Biochemist: The target is a thioesterase domain-containing protein from Clostridia, possibly just one domain of it.

Target: MFKDYEHHANYYETDQMGCVHHSNFIRWMEEARIDMMEQMGCGYRSMEEAGIMSPVLEISCQYRTMVHFDDHILIRVRMKAYNAIRMTLSYEMRDKATGELRAAGESSHCFLNREGHPVSLKRTYPTWDEAFQKAMATQNI

Starting minibinder: GSFKKFAKEIVSFVKEQAKLLKPVPKGLKISIIDLKTGEIYIIQFEGPNIDYKDLYNKLEKYEDKFEKLLDEKSDPFIIRFELLN

Structure prediction before any mutation:
């Protein structure tokens, strides 16, 4: 089971009205995704060294309530779907103190070789395929 | 306002992701869903080269709508973008 990613909303992330600018949520999703991948033992640096890239094909964010300077946000990332060629992630962003849902999101990804063509993790990186399959089976326990 | 910064970040993000893909994406779809009213606004580009200046300009056409959504606490909305292959 993966630990939630904690983000502390900083002053530079807020606009002049004291609210965190909505563009930061996409970046927070990226931070949380990288953190989850590192917890799996499958960090993005290791993927780059192996010649595998994982671009975002689709990303969405549902904005519900405002985040303010100095808020602490817990971001839960879960694998919604995985099949060795594609991965779909879900995100829940909640206030740490109150549990209030601030935003929710989804992203989908493929895996590419250095030439930019799709690859199967099962064929190319079986230890990573095994880690992702295990995460799918155990992440909610 | 805050929408122009948001629109520039979307453009930057799309550029970053599109550079990684071969072949170059055939298009881009951006969906904006106002969950209170159920209104859906779609901006779509077709072709092998996304014109990022035009993308930014088209996003600006929705500035007044987005500023309202971005500033209202009780009006949830979804933004989704998808690289078309």
């Amino acid at each position: 089971m993966f630990k939630d990613y904690e983000h502390h909303a900083n002053y530079y992330e807020t606009d002049q009205m004291g609210c965190v600018h909505h563009s930061n949520f996409i970046r927070w999703m990226e931070e949380a995704r990288i953190d989850m991948m590192e917890q799996m033992g499958c960090g993005y640096r290791s993927m780059e060294e192996a010649g595998i890239m994982s671009p975002v094909l689709e990303i969405s964010c549902q904005y519900r309530t405002m985040v303010h300077f100095d808020d602490h946000i817990l971001i839960r990332v879960r694998m919604k779907a995985y099949n060795a060629i594609r991965m779909t992630l879900s995100y829940e962003m909640r206030d740490k103190a109150t549990g209030e849902l601030r935003a929710a999101g989804e992203s989908s990804h493929c895996f590419l070789n250095r030439e930019g063509h799709p690859v199967s993790l099962k064929r190319t990186y079986p230890t990573w395929d095994e880690a992702f399959q295990k995460a799918m089976a155990t992440q909610n326990i | 306002g805050s929408f122009k910064k948001f629109a520039k970040e979307i453009v930057s993000f799309v550029k970053e992701q599109a550079k990684l893909l071969k072949p170059v994406p055939k298009g881009l779809k951006i969906s904006i869903i106002d969950l209170k009213t159920g209104e859906i606004y779609i901006i779509q580009f077709e072709g092998p080269n996304i014109d990022y200046k035009d993308l930014y300009n088209k996003l600006e056409k929705y500035e007044d709508k987005f500023e309202k959504l971005l500033d209202e606490k009780s009006d949830p909305f979804i933004i989704r973008f998808e690289l078309l292959n």

Structural biologist: Every structure and binding outcome here is computed, not measured.

Biochemist: In the binder, Phe13 on helix 1 packs against target Ile26, Val56 and Ile59, while Arg80 on strand 3 touches target Ser60 and salt-bridges Glu58. What would you expect F13V with R80M to do to binding?

Structural biologist: Probably weaken it greatly. No reliable pose emerges. Valine may underfill the hydrophobic patch, and methionine cannot form the salt bridge. The starting design remains the reference.

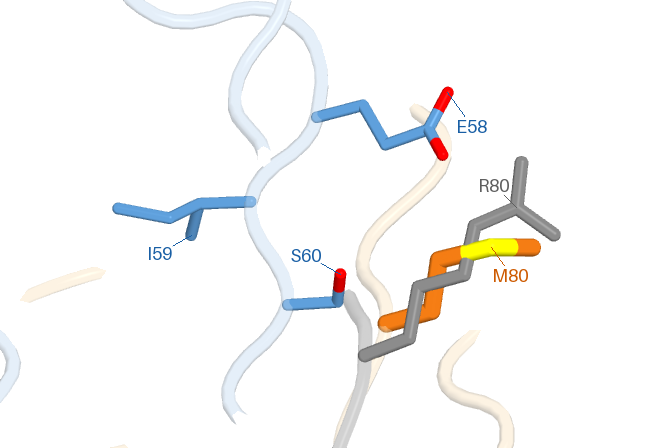
R80M overlaid on the reference pose by target Glu58, Ile59 and Ser60, with the old side chain gray, the new orange and the target blue. In every panel, a dashed line is a polar contact in that particular model; the text follows the consensus of the predictions, so the two can differ.

Biochemist: Binder Gln17 hydrogen-bonds to target Val56's backbone, and Phe81 pairs with and packs against target Ile59. Do Q17M and F81W reduce predicted binding?

Structural biologist: Yes, they reduce it, leaving the pose uncertain. Methionine cannot donate that hydrogen bond, and tryptophan may be too bulky.

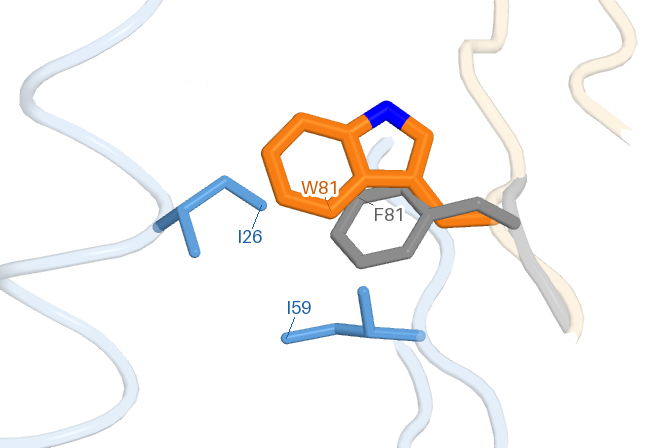
F81W with target Ile26 and Ile59.

Biochemist: Binder Phe6 lies against target His22, Ser23 and Tyr63. Does F6H, with F13W at the Ile26 patch, leave modelled affinity intact?

Structural biologist: No, it drops sharply, without a dependable pose. Histidine may be too polar, or tryptophan too large.

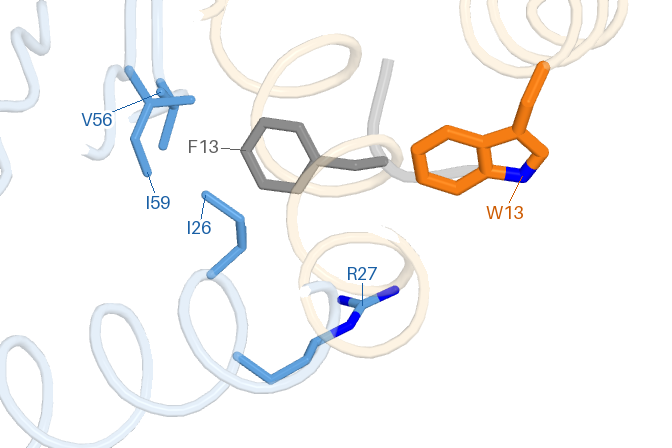
F13W overlaid on the reference pose near target Ile26, Arg27, Val56 and Ile59.

Biochemist: Neither Lys61 in binder helix 2 nor Lys73 in the following loop steadily touches the target. Could K61E and K73G boost predicted affinity?

Structural biologist: Yes, substantially, and this becomes the reference. Gly73 grazes target Met66, binder Leu21 gains target Leu112, and binder Pro76 loosens from target Arg64. These contacts hardly explain the gain; loop flexibility or altered charge might.

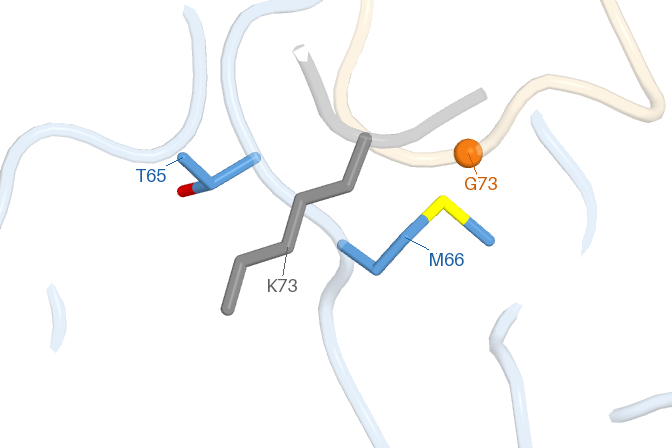
K73G near target Thr65 and Met66.

Biochemist: Binder Leu70 touches target His22, Phe77 packs on target His22 and Tyr63, and Glu82 sits beside the like-charged target Glu58. Would you expect L70M, F77Y and E82D to help engagement?

Structural biologist: No, they should hinder it badly. Tyr77 adds a hydrogen bond to His22, but Met70 only brushes the target and Asp82 keeps the charge conflict. Looser packing may outweigh the new bond.

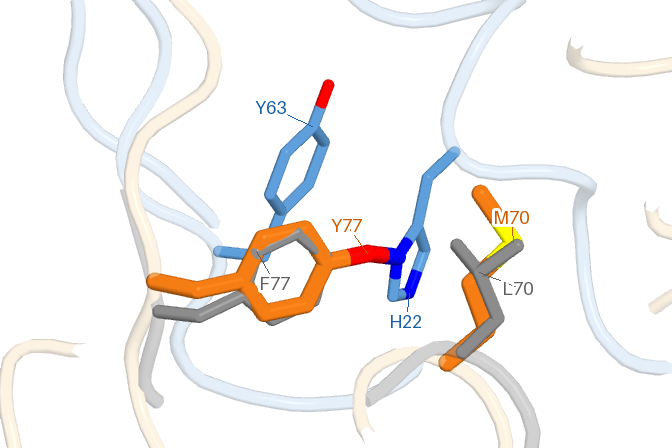
F77Y and L70M with target His22 and Tyr63.

Biochemist: On binder strand 3, Asp75 skims target Tyr63, and Pro76 skims Tyr63 and Arg64. What should D75V and P76K do to binding?

Structural biologist: Probably strengthen it, so both are kept. Val75 packs and pairs backbones with Tyr63, while Lys76 lies against target Gln62. The pose shifts: binder Phe77 now pairs with target Cys61, and binder Leu21 and Lys22 lose contacts. Valine suits strands and proline interrupts them, which may explain the new register.

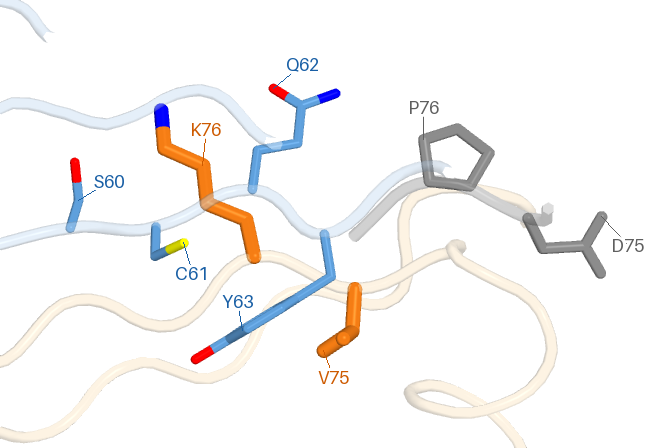
D75V and P76K by target Ser60 through Tyr63, with the old binder overlaid on the new pose.

Biochemist: Binder Glu9 touches target Ser23 and salt-bridges Arg27; binder Val24 and Glu46 make no steady contact. Do E9S, V24F and E46D reduce predicted binding?

Structural biologist: No, they increase it, giving a new reference. Ser9 keeps Ser23 without the salt bridge, binder Phe6 leaves Ser23, and Phe24 and Asp46 still make no steady contact. The bridge seems dispensable, but the gain is unexplained.

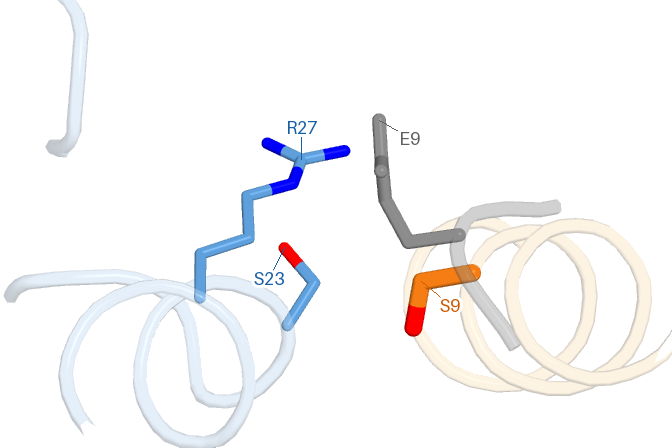
E9S with target Ser23 and Arg27.

Biochemist: Binder Ser2 makes a backbone hydrogen bond with target His21, Gly73 brushes target Tyr63 and Arg64, and Val75 pairs with Tyr63. Do S2N, G73Y and V75I leave computed affinity intact?

Structural biologist: No, it falls steeply, and no trustworthy pose remains. Extra bulk may crowd the start of strand 3.

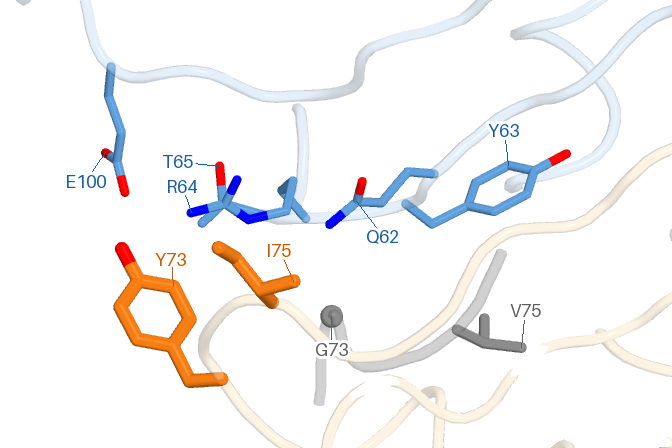
V75I and G73Y overlaid on the reference pose near target Gln62 through Thr65 and Glu100.

Biochemist: Binder Gln17 bonds to target Val56, and Leu20 rests on target Pro55. Could Q17Y and L20K boost affinity?

Structural biologist: No, they likely reduce it greatly. Tyr17 keeps the hydrogen bond and Lys20 salt-bridges target Glu30, but binder positions 20 and 21 leave Pro55, and Phe13 leaves Val56. The bridge probably cannot replace that nonpolar packing.

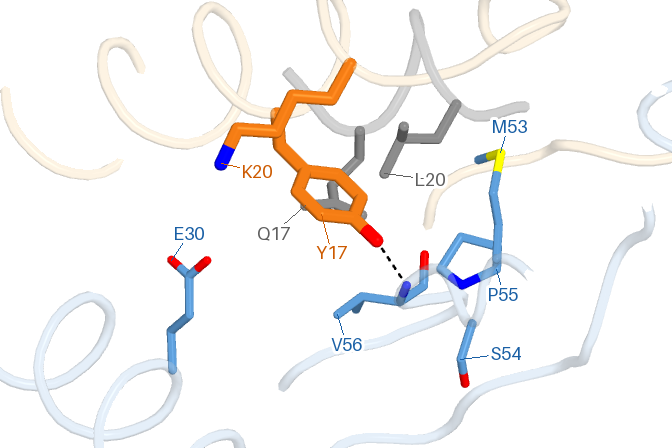
Q17Y and L20K near target Glu30, Pro55 and Val56.

Biochemist: Binder Lys5 touches target His21, Phe6 touches target His22 and Tyr63, and Phe81 now pairs with and packs on target Leu57. Should K5Y, F6M and F81M help engagement?

Structural biologist: No, they should hinder it severely. Tyr5 and Met6 keep their partners, but Met81 retains only the backbone pairing, and binder Leu70 loses its backbone hydrogen bond with His22. Flexible methionines may pack less firmly than rings.

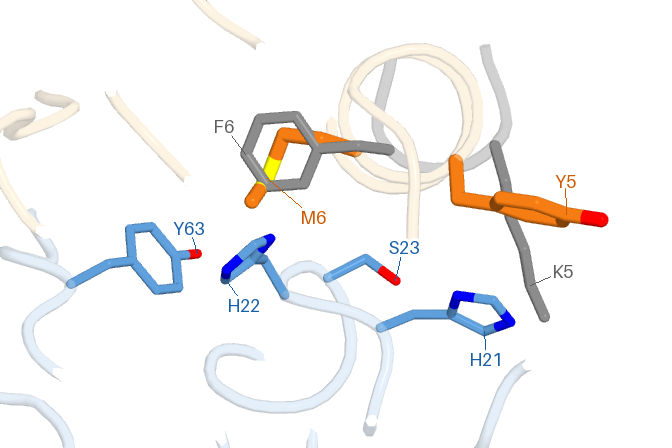
F6M and K5Y with target His21, His22, Ser23 and Tyr63.

Biochemist: Binder Leu70 lies against target His22 and Tyr63, Gly73 skims target Tyr63 and Arg64, and Leu83 covers target Leu57. What would you expect from L70T, G73V and L83T?

Structural biologist: Probably much weaker binding. Val73 reaches target Met66, but Thr70 disengages, Thr83 scarcely meets Leu57, and binder Phe6 loses Tyr63. Threonine may be too short and polar for these sites.

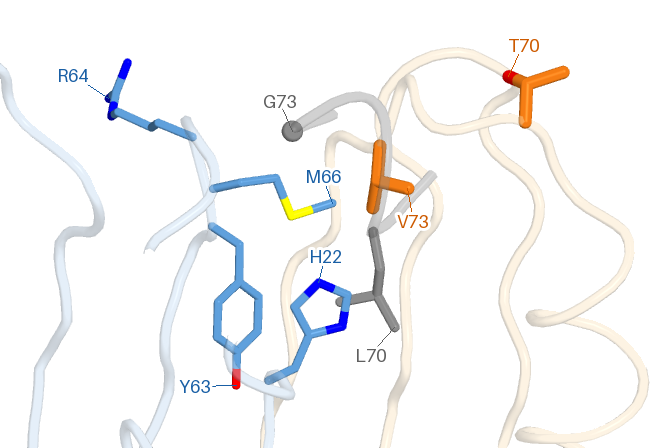
G73V and L70T near target His22, Tyr63, Arg64 and Met66.

Biochemist: Binder Asp71 touches target Met66, while Phe77 pairs with target Cys61 and packs on Tyr63. Do D71E and F77I reduce predicted binding?

Structural biologist: No, binding holds about level, and the reference stays. Glu71 only grazes target His22 and Met66, while Ile77 preserves both interactions, suggesting that an aliphatic side chain suffices there.

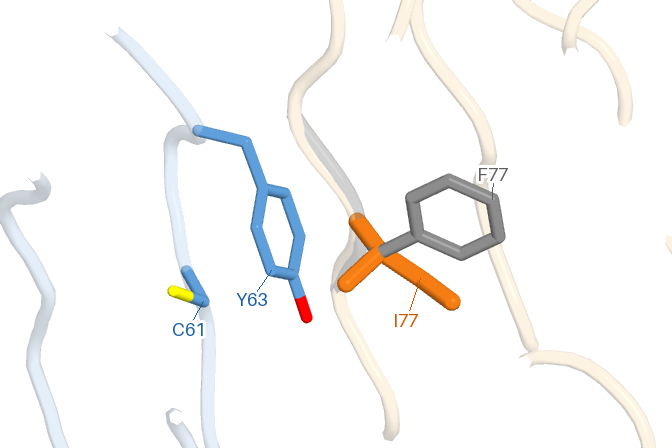
F77I with target Cys61 and Tyr63.

Biochemist: With binder Asp71 against target Met66 and Gly73 skimming target Tyr63 and Arg64, do D71S and G73M leave modelled affinity intact?

Structural biologist: No, it drops heavily, with no credible pose. The loop may need glycine's small size or flexibility, though position 73 never changes alone.

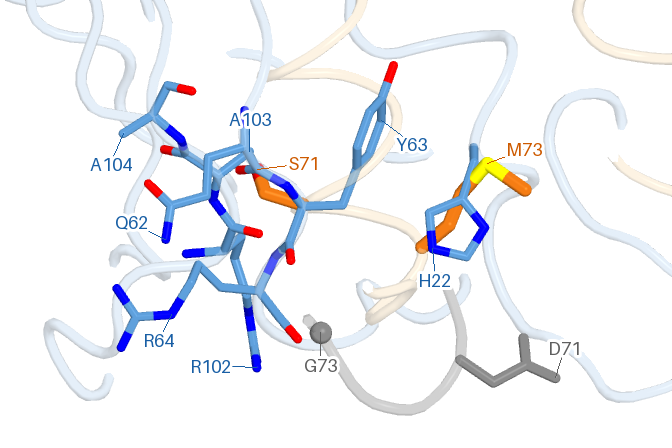
D71S and G73M overlaid on the reference pose near target His22, Tyr63, Arg64 and Arg102.

Biochemist: Binder Leu20 rests on target Pro55, and Phe77 on target Tyr63. Could L20E with F77I boost affinity?

Structural biologist: No, it likely reduces it. Ile77 keeps its contacts, Glu20 merely brushes Pro55 and its surroundings, and binder Phe6 loses target His22. Since F77I seemed tolerated earlier, a charge replacing nonpolar Leu20 is the likelier cause.

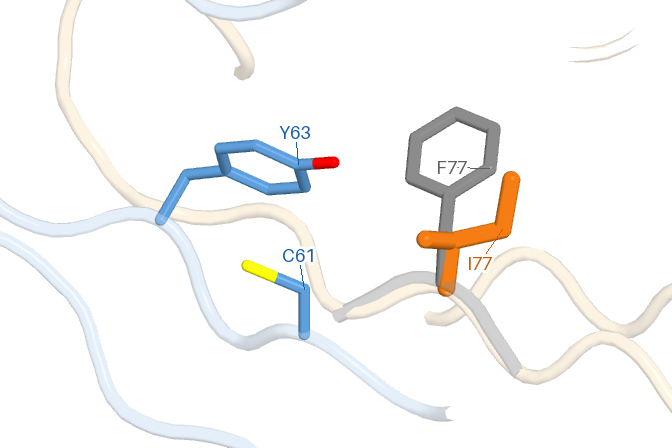
F77I beside target Cys61 and Tyr63.

Biochemist: Binder Ser2 bonds with target His21, Ser74 grazes target Tyr63, and Phe77 packs against that ring. Would you expect S2P, S74R and F77S to help engagement?

Structural biologist: No, they should hinder it considerably. Pro2 and Arg74 keep those contacts, but Ser77 trades packing for a hydrogen bond to Tyr63. The pose shifts, loosening contacts with target His22 and Met66, perhaps for lack of hydrophobic bulk at 77.

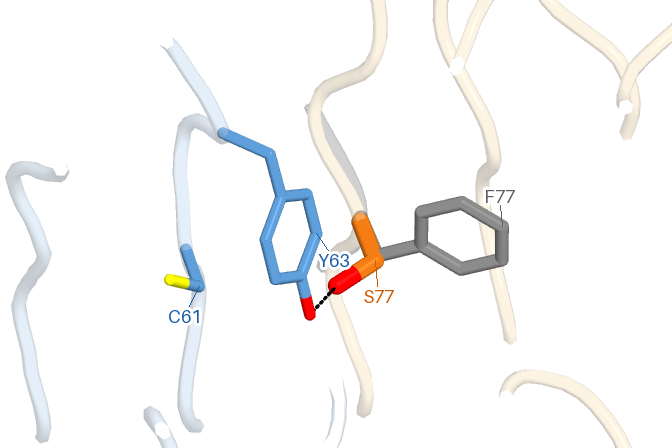
F77S with target Cys61 and Tyr63.

Biochemist: Binder Lys22 lightly touches target Glu115 and Gly116, and Val75 pairs with and packs on target Tyr63. What should K22H and V75H do to binding?

Structural biologist: Probably weaken it greatly. Binder His22 settles against Gly116, but His75 disengages, the pose shifts, and helix 1 loses target His21 and Tyr63. Valine may be anchoring the strand's start.

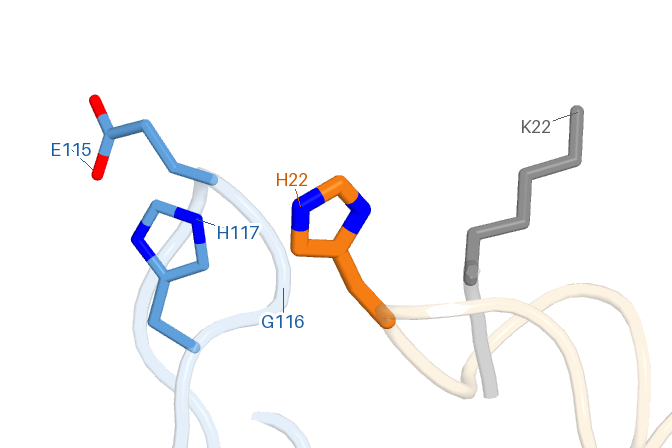
K22H near target Glu115, Gly116 and His117.

Biochemist: Which design comes out best?

Structural biologist: The one carrying E9S, V24F, E46D, K61E, K73G, D75V and P76K. Its interface is confidently modelled, and it is predicted to bind far better than the start.

Best design: GSFKKFAKSIVSFVKEQAKLLKPFPKGLKISIIDLKTGEIYIIQFDGPNIDYKDLYNKLEEYEDKFEKLLDEGSVKFIIRFELLN

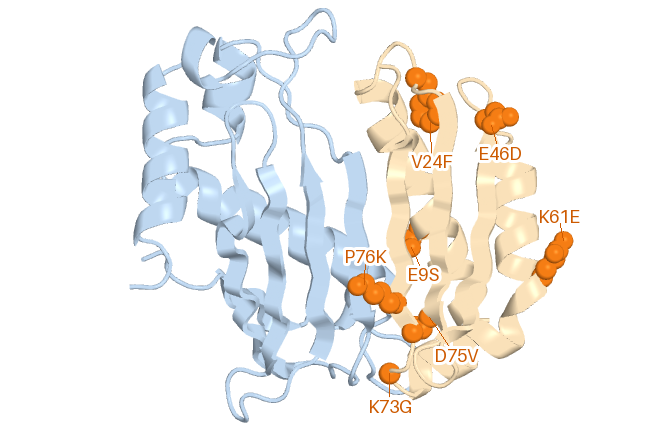
The final complex, target pale blue and binder pale orange, with side chains that differ from the start as orange spheres.

Biochemist: What does this target want from a binder?

Structural biologist: The predictions favor a strand pairing with target Leu57, Ile59, Cys61 and Tyr63 through binder Phe81, Ile79, Phe77 and Val75. These hydrophobic side chains also pack against the target, and isoleucine appears acceptable at 77. Alongside, binder Arg80 salt-bridges target Glu58, and Leu83 covers Leu57.

On the helices, they favor Phe6 and Leu70 against target His22 and Tyr63, Phe13 on the Ile26 patch, a hydrogen-bond donor at 17 for Val56, and nonpolar Leu20 on Pro55. Glycine is preferred at binder position 73.

They disfavor resizing Phe13, adding bulk at 73, placing charge at 20, and trading hydrophobic packing for polar contacts. Because the mutations come in groups, each positional preference remains an inference.